# Tuning an antibody Fv against an ANTAR domain-containing protein

Our target was an ANTAR domain-containing protein from Leptolyngbya sp. FACHB-36: MAQAPASTTTASVRSESSLPPTDLVFLALQGRLRSQGIPSAAALIEAHHEGRVSSRMIVEAAVKANRLSAETLNDPTYLRLIDATFSTLKSNSR

The starting Fv, with VH and VL each numbered sequentially: VH: EVQLVESGGGLVQPGGSLRLSCAASGFTVSNYYMHWVRQAPGKGLEWVAVVNLFVNLKNYADSVKGRFTISADTSKNTAYLQMNSLRAEDTAVYYCSRSDSGTGYGMDYWGQGTLVTVSS VL: DIQMTQSPSSLSASVGDRVTITCRASQDIKRALAWYQQKPGKAPKLLIYSADTLQSGVPSRFSGSRSGTDFTLTISSLQPEDFATYYCQQFNYYTITWTFGQGTKVEIK

Every structure and effect here came from computational prediction, and none was confirmed by experiment.

## 1. VL Phe91→Thr

We began in CDR-L3, where VL Phe91 rested against the target's helical Arg56. After Phe91→Thr, the binder was predicted to bind far more loosely than its parent, meaning the best design so far. The mutant could not be placed reliably on the target. Threonine probably lacked the reach and flat face that let a ring support arginine.

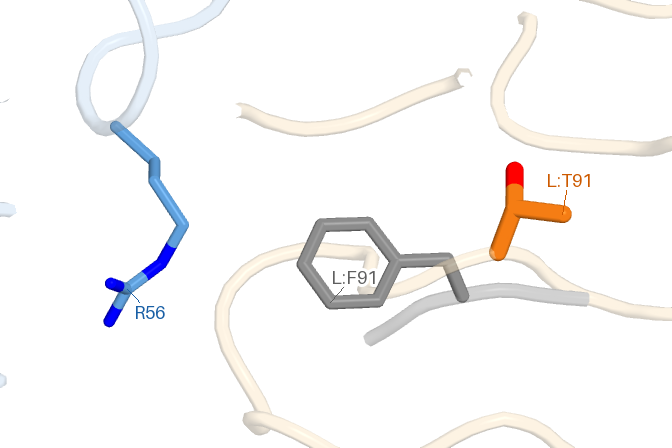
VL Phe91→Thr overlaid on the parent's pose near Arg56, with the old side chain gray, the new one orange and the target blue. Here and below, any dashes link polar atoms that lie close in one sampled model; only those that persist from model to model count as bonds in the text.

## 2. VL Tyr93→Trp

Nearby, VL Tyr93 lay against target Ser54 and Arg56, hydrogen bonding to Asp83 and, through its backbone, to Arg56. The complex bearing Tyr93→Trp was predicted to be much looser than the parent's. No dependable binding mode emerged, perhaps because the larger ring crowded this spot.

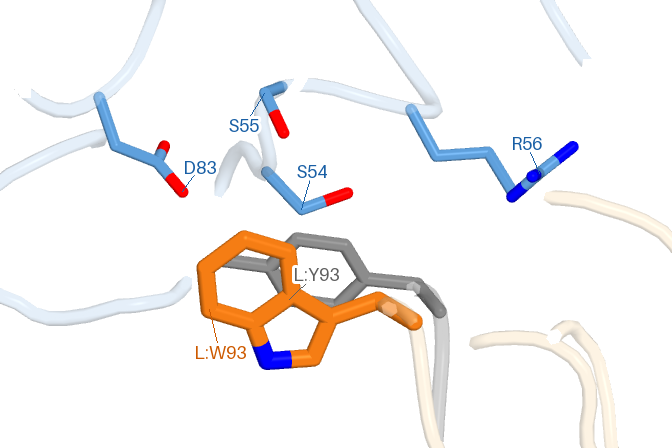
VL Tyr93→Trp overlaid on the parent's pose, with target Ser54, Ser55, Arg56 and Asp83.

## 3. VH Tyr33→Trp

Over in CDR-H1, VH Tyr33 hydrogen bonded to target Arg56 and Glu60 and leaned on the glutamate. With Tyr33→Trp, we could expect a far less stable complex. Its geometry was uncertain. A tyrosine hydroxyl can both donate and accept hydrogen bonds, which presumably suited these opposite charges, whereas tryptophan's ring nitrogen only donates.

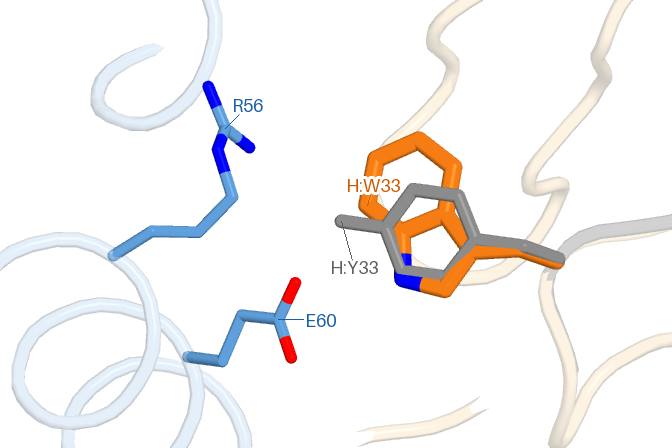
VH Tyr33→Trp overlaid on the parent's pose, with target Arg56 and Glu60.

## 4. VL Tyr94→Asn

Back in CDR-L3, VL Tyr94 covered target Leu79 and Arg80 and hydrogen bonded to Asp83, all on one helix. After Tyr94→Asn, computed binding was much weaker. The mutant found no convincing position. Asparagine was polar, but probably too short to cover that surface and reach the aspartate.

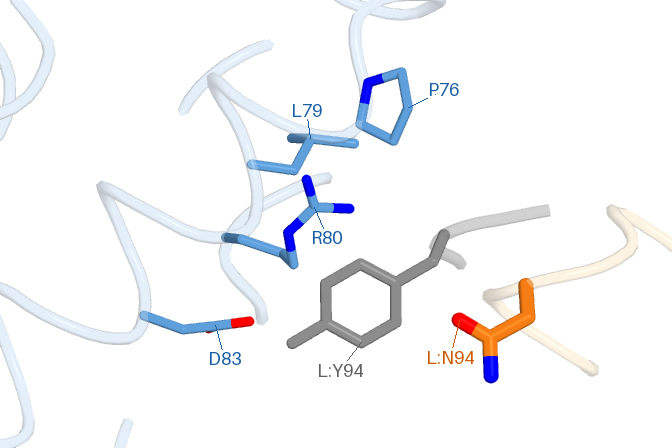
VL Tyr94→Asn with target Pro76, Leu79, Arg80 and Asp83.

## 5. VL Tyr94→Met

The same tyrosine, spanning target Leu79, Arg80 and Asp83, next became methionine. This complex was predicted to be looser than the parent's, though the drop was smaller than with asparagine. Its arrangement was also doubtful. Methionine may have retained some hydrophobic coverage, but it offered no hydroxyl for Asp83.

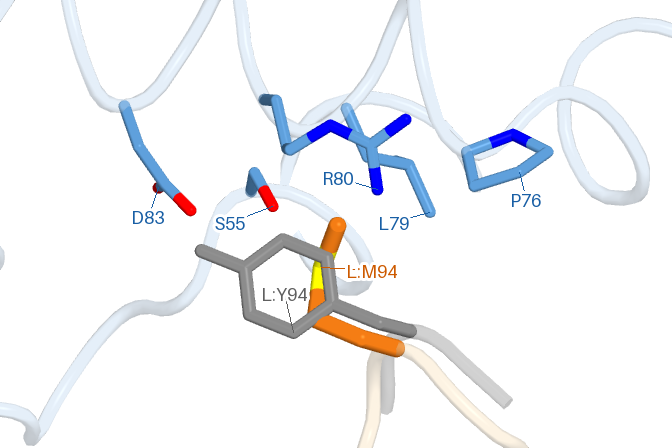
VL Tyr94→Met with target Ser55, Pro76, Leu79, Arg80 and Asp83.

## 6. VH Asn56→Gly

In CDR-H2, VH Asn56 used its backbone to hydrogen bond to target Asn74. With Asn56→Gly, the modelled complex was about as stable as before, and we kept the parent. Glycine made no persistent target contact, suggesting that the bond and the asparagine side chain had contributed little.

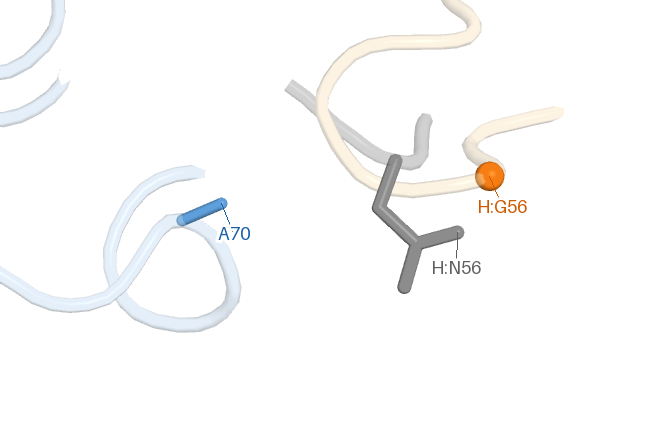
VH Asn56→Gly near target Ala70.

## 7. VH Tyr105→Pro

VH Tyr105, in CDR-H3, lay along target Arg56, Met57 and Glu60 and hydrogen bonded to the glutamate. After Tyr105→Pro, the binder was expected to hold on far more weakly. No trustworthy pose remained. Proline removed both ring and hydroxyl and constrained the backbone, and any of these could have mattered.

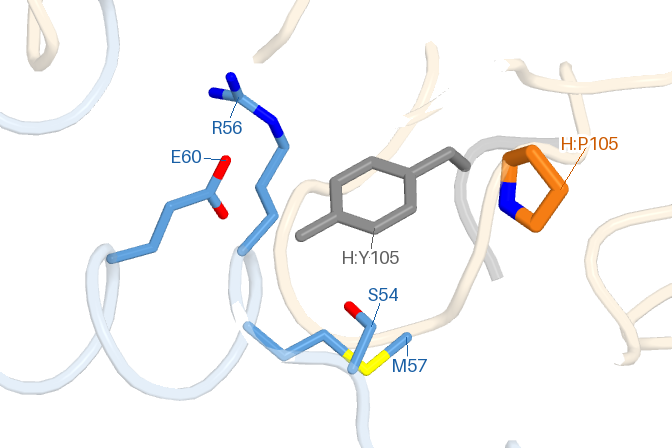
VH Tyr105→Pro overlaid on the parent's pose, with target Ser54, Arg56, Met57 and Glu60.

## 8. VL Tyr93→Phe/Tyr94→Glu

Here two changes came together. VL Tyr93 had touched target Ser54 and Arg56, VL Tyr94 had touched Leu79 and Arg80, and both had bonded to Asp83. The double mutant's complex was predicted to be far looser than the parent's. Its placement was unreliable. Both hydroxyls were gone, and glutamate may have repelled Asp83, but we could not apportion the loss.

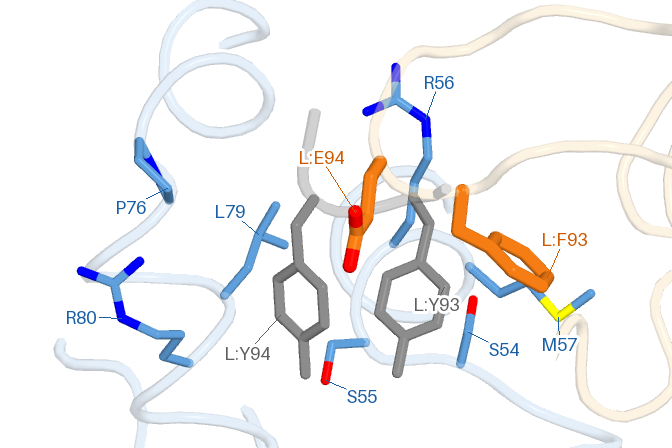
VL Tyr93→Phe/Tyr94→Glu with target Ser54, Arg56, Leu79, Arg80 and their neighbors.

## 9. VH Leu57→Asp

VH Leu57, in CDR-H2, only grazed target Arg56 and Asn74. With Leu57→Asp, the complex was expected to be much less stable. The prediction gave no firm pose, and such faint contacts did not explain so large a loss. Possibly a charge was costly in this partly sheltered spot.

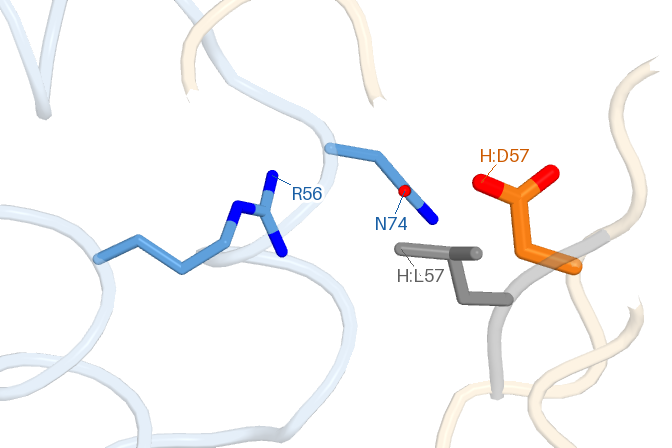
VH Leu57→Asp with target Arg56 and Asn74.

## 10. VH Tyr33→Ile

We returned to VH Tyr33, the link between target Arg56 and Glu60. After Tyr33→Ile, predicted binding was far weaker. The mutant could not be positioned with confidence. Isoleucine's side chain cannot hydrogen bond, so this result and the tryptophan one both pointed to tyrosine's particular shape and hydroxyl.

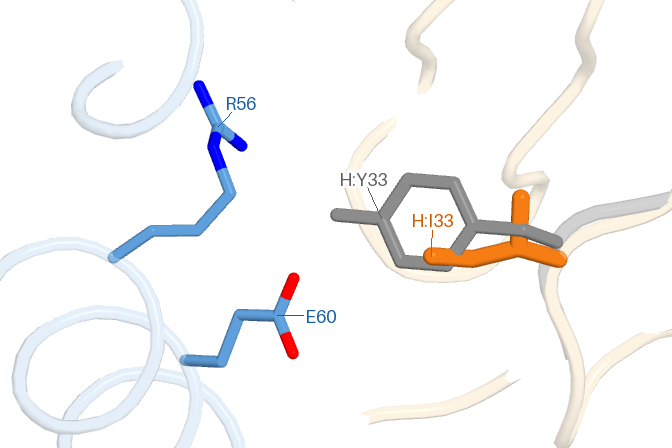
VH Tyr33→Ile overlaid on the parent's pose, with target Arg56 and Glu60.

## 11. VL Ile96→Ala

VL Ile96, in CDR-L3, pressed against target Arg56. The complex bearing Ile96→Ala was computed to be tighter than the parent's, and this mutant became the new parent. Alanine only brushed the arginine. So why would less contact help? Perhaps the smaller side chain let Arg56 settle more comfortably among its other partners.

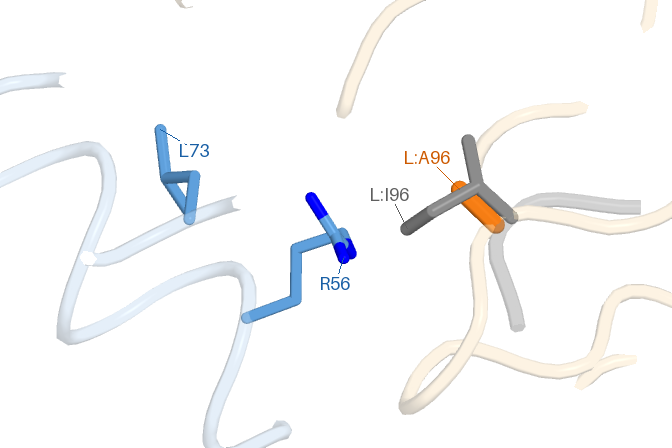
VL Ile96→Ala with target Arg56 and Leu73.

## 12. VL Tyr93→Asp

With VL Ala96 in place, we revisited VL Tyr93, which contacted target Ser54, Arg56 and Asp83. With Tyr93→Asp, the modelled complex was more stable, and we carried the change forward.

Aspartate gave up the bond to Asp83 but hydrogen bonded to Ser54 and to the backbone of Ser55 and Arg56. It also kept tyrosine's packing and main-chain bond with Arg56. Elsewhere, VL Tyr94 gained a backbone bond to Arg56 and VH Ser101 settled against target Met57, while VH Tyr33 lost its bond to Arg56.

Target Ser55 and Arg56 sat at the start of a helix, where exposed backbone NH groups welcome a short, negative side chain. That probably explained why aspartate suited a site where tryptophan had not, although the two were tried in different parents.

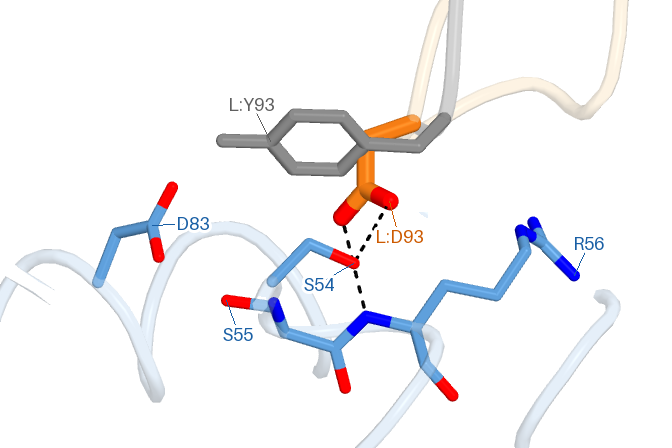
VL Tyr93→Asp with target Ser54, Ser55, Arg56 and Asp83.

## 13. VL Ala96→Leu

VL Ala96 was making only glancing contact with target Arg56. After Ala96→Leu, the binder was predicted to bind more loosely, so alanine stayed. Leucine restored packing against the arginine, but backbone hydrogen bonds from VL Asp93 to target Ser55 and from VL Tyr94 to Arg56 disappeared. Bulk here seemed to disturb the neighboring polar network.

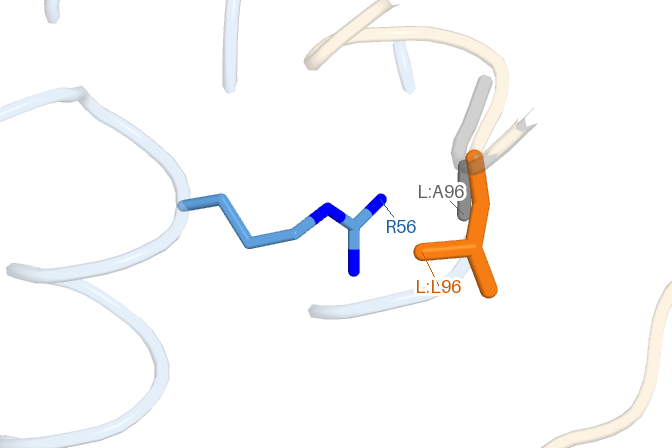
VL Ala96→Leu with target Arg56.

## 14. VH Leu57→Trp/VL Ala96→Val

VH Leu57 skimmed target Arg56, Leu73 and Asn74, while VL Ala96 skimmed Arg56. The modelled complex with both changes was looser than the parent's, and neither was kept.

Tryptophan rested on Asn74, and valine still hardly met Arg56. VH Phe54 gained contact with target Val63, and VL Asp93 formed a salt bridge with Arg56. However, Asp93 lost its bonds to the backbone of Ser55 and Arg56, and VL Tyr94 lost its backbone bond to Arg56. This resembled the Ala96→Leu result, though either change could have been responsible.

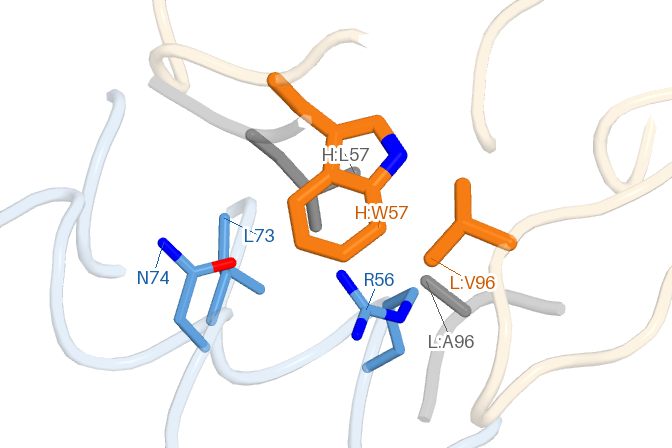
VH Leu57→Trp/VL Ala96→Val with target Arg56, Leu73 and Asn74.

## 15. VH Val55→Tyr/VL Asp52→Ile

VH Val55, in CDR-H2, touched target Leu73, and VL Asp52, in CDR-L2, formed a salt bridge with Arg52 in a target loop. With both changes, the complex was expected to be more stable, and this mutant replaced the parent.

The new tyrosine stretched across target Glu60, Val63 and Leu73, while isoleucine had no lasting target contact. VH Tyr33 stopped packing against Glu60, and VL Arg31 against target Gly51. Broader coverage by the ring plausibly outweighed the lost salt bridge, but neither change was tested alone.

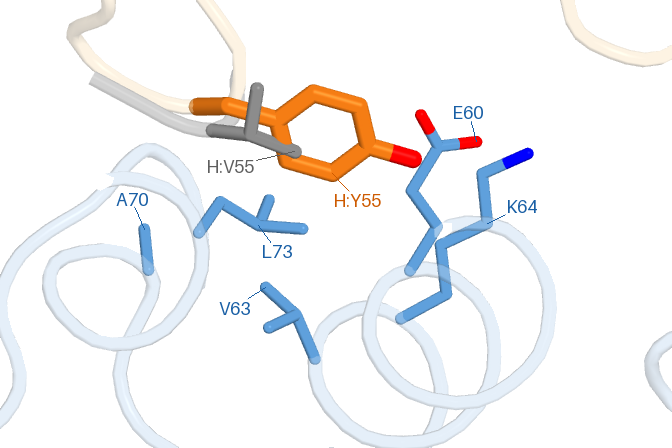
VH Val55→Tyr with target Glu60, Val63, Lys64, Ala70 and Leu73.

## What the predictions favored

The best design combined VH Val55→Tyr with VL Asp52→Ile/Tyr93→Asp/Ile96→Ala. It had a confidently modelled interface and was predicted to bind far better than the starting Fv.

Its sequence was: VH: EVQLVESGGGLVQPGGSLRLSCAASGFTVSNYYMHWVRQAPGKGLEWVAVVNLFYNLKNYADSVKGRFTISADTSKNTAYLQMNSLRAEDTAVYYCSRSDSGTGYGMDYWGQGTLVTVSS VL: DIQMTQSPSSLSASVGDRVTITCRASQDIKRALAWYQQKPGKAPKLLIYSAITLQSGVPSRFSGSRSGTDFTLTISSLQPEDFATYYCQQFNDYTATWTFGQGTKVEIK

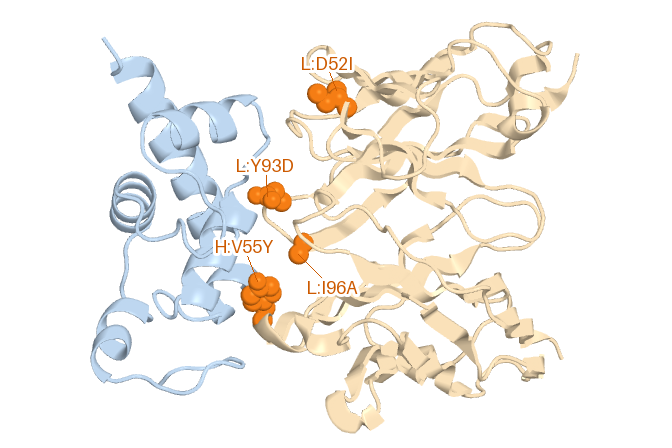
The whole final complex, with the target pale blue, the binder pale orange and the changed side chains as orange spheres.

So what did this target want? The interface centered on its Arg56 and Glu60. The predictions favored tyrosines at VH 33 and VH 105 to engage that pair, and phenylalanine at VL 91 against the arginine. They favored aspartate at VL 93 for the start of the helix, tyrosine at VL 94 for the surface from Pro76 to Asp83, and a small alanine at VL 96. Tyrosine at VH 55, covering target Val63 and Leu73, looked useful, though it was only seen alongside VL Ile52.

The side chain of VH Asn56 and the salt bridge to target Arg52 appeared dispensable. The predictions argued against replacing the aromatics at VH 33, VH 105, VL 91 and VL 94, against tryptophan at VL 93 or aspartate at VH 57, and against extra bulk at VL 96, where closer packing seemed to cost backbone hydrogen bonds around target Arg56.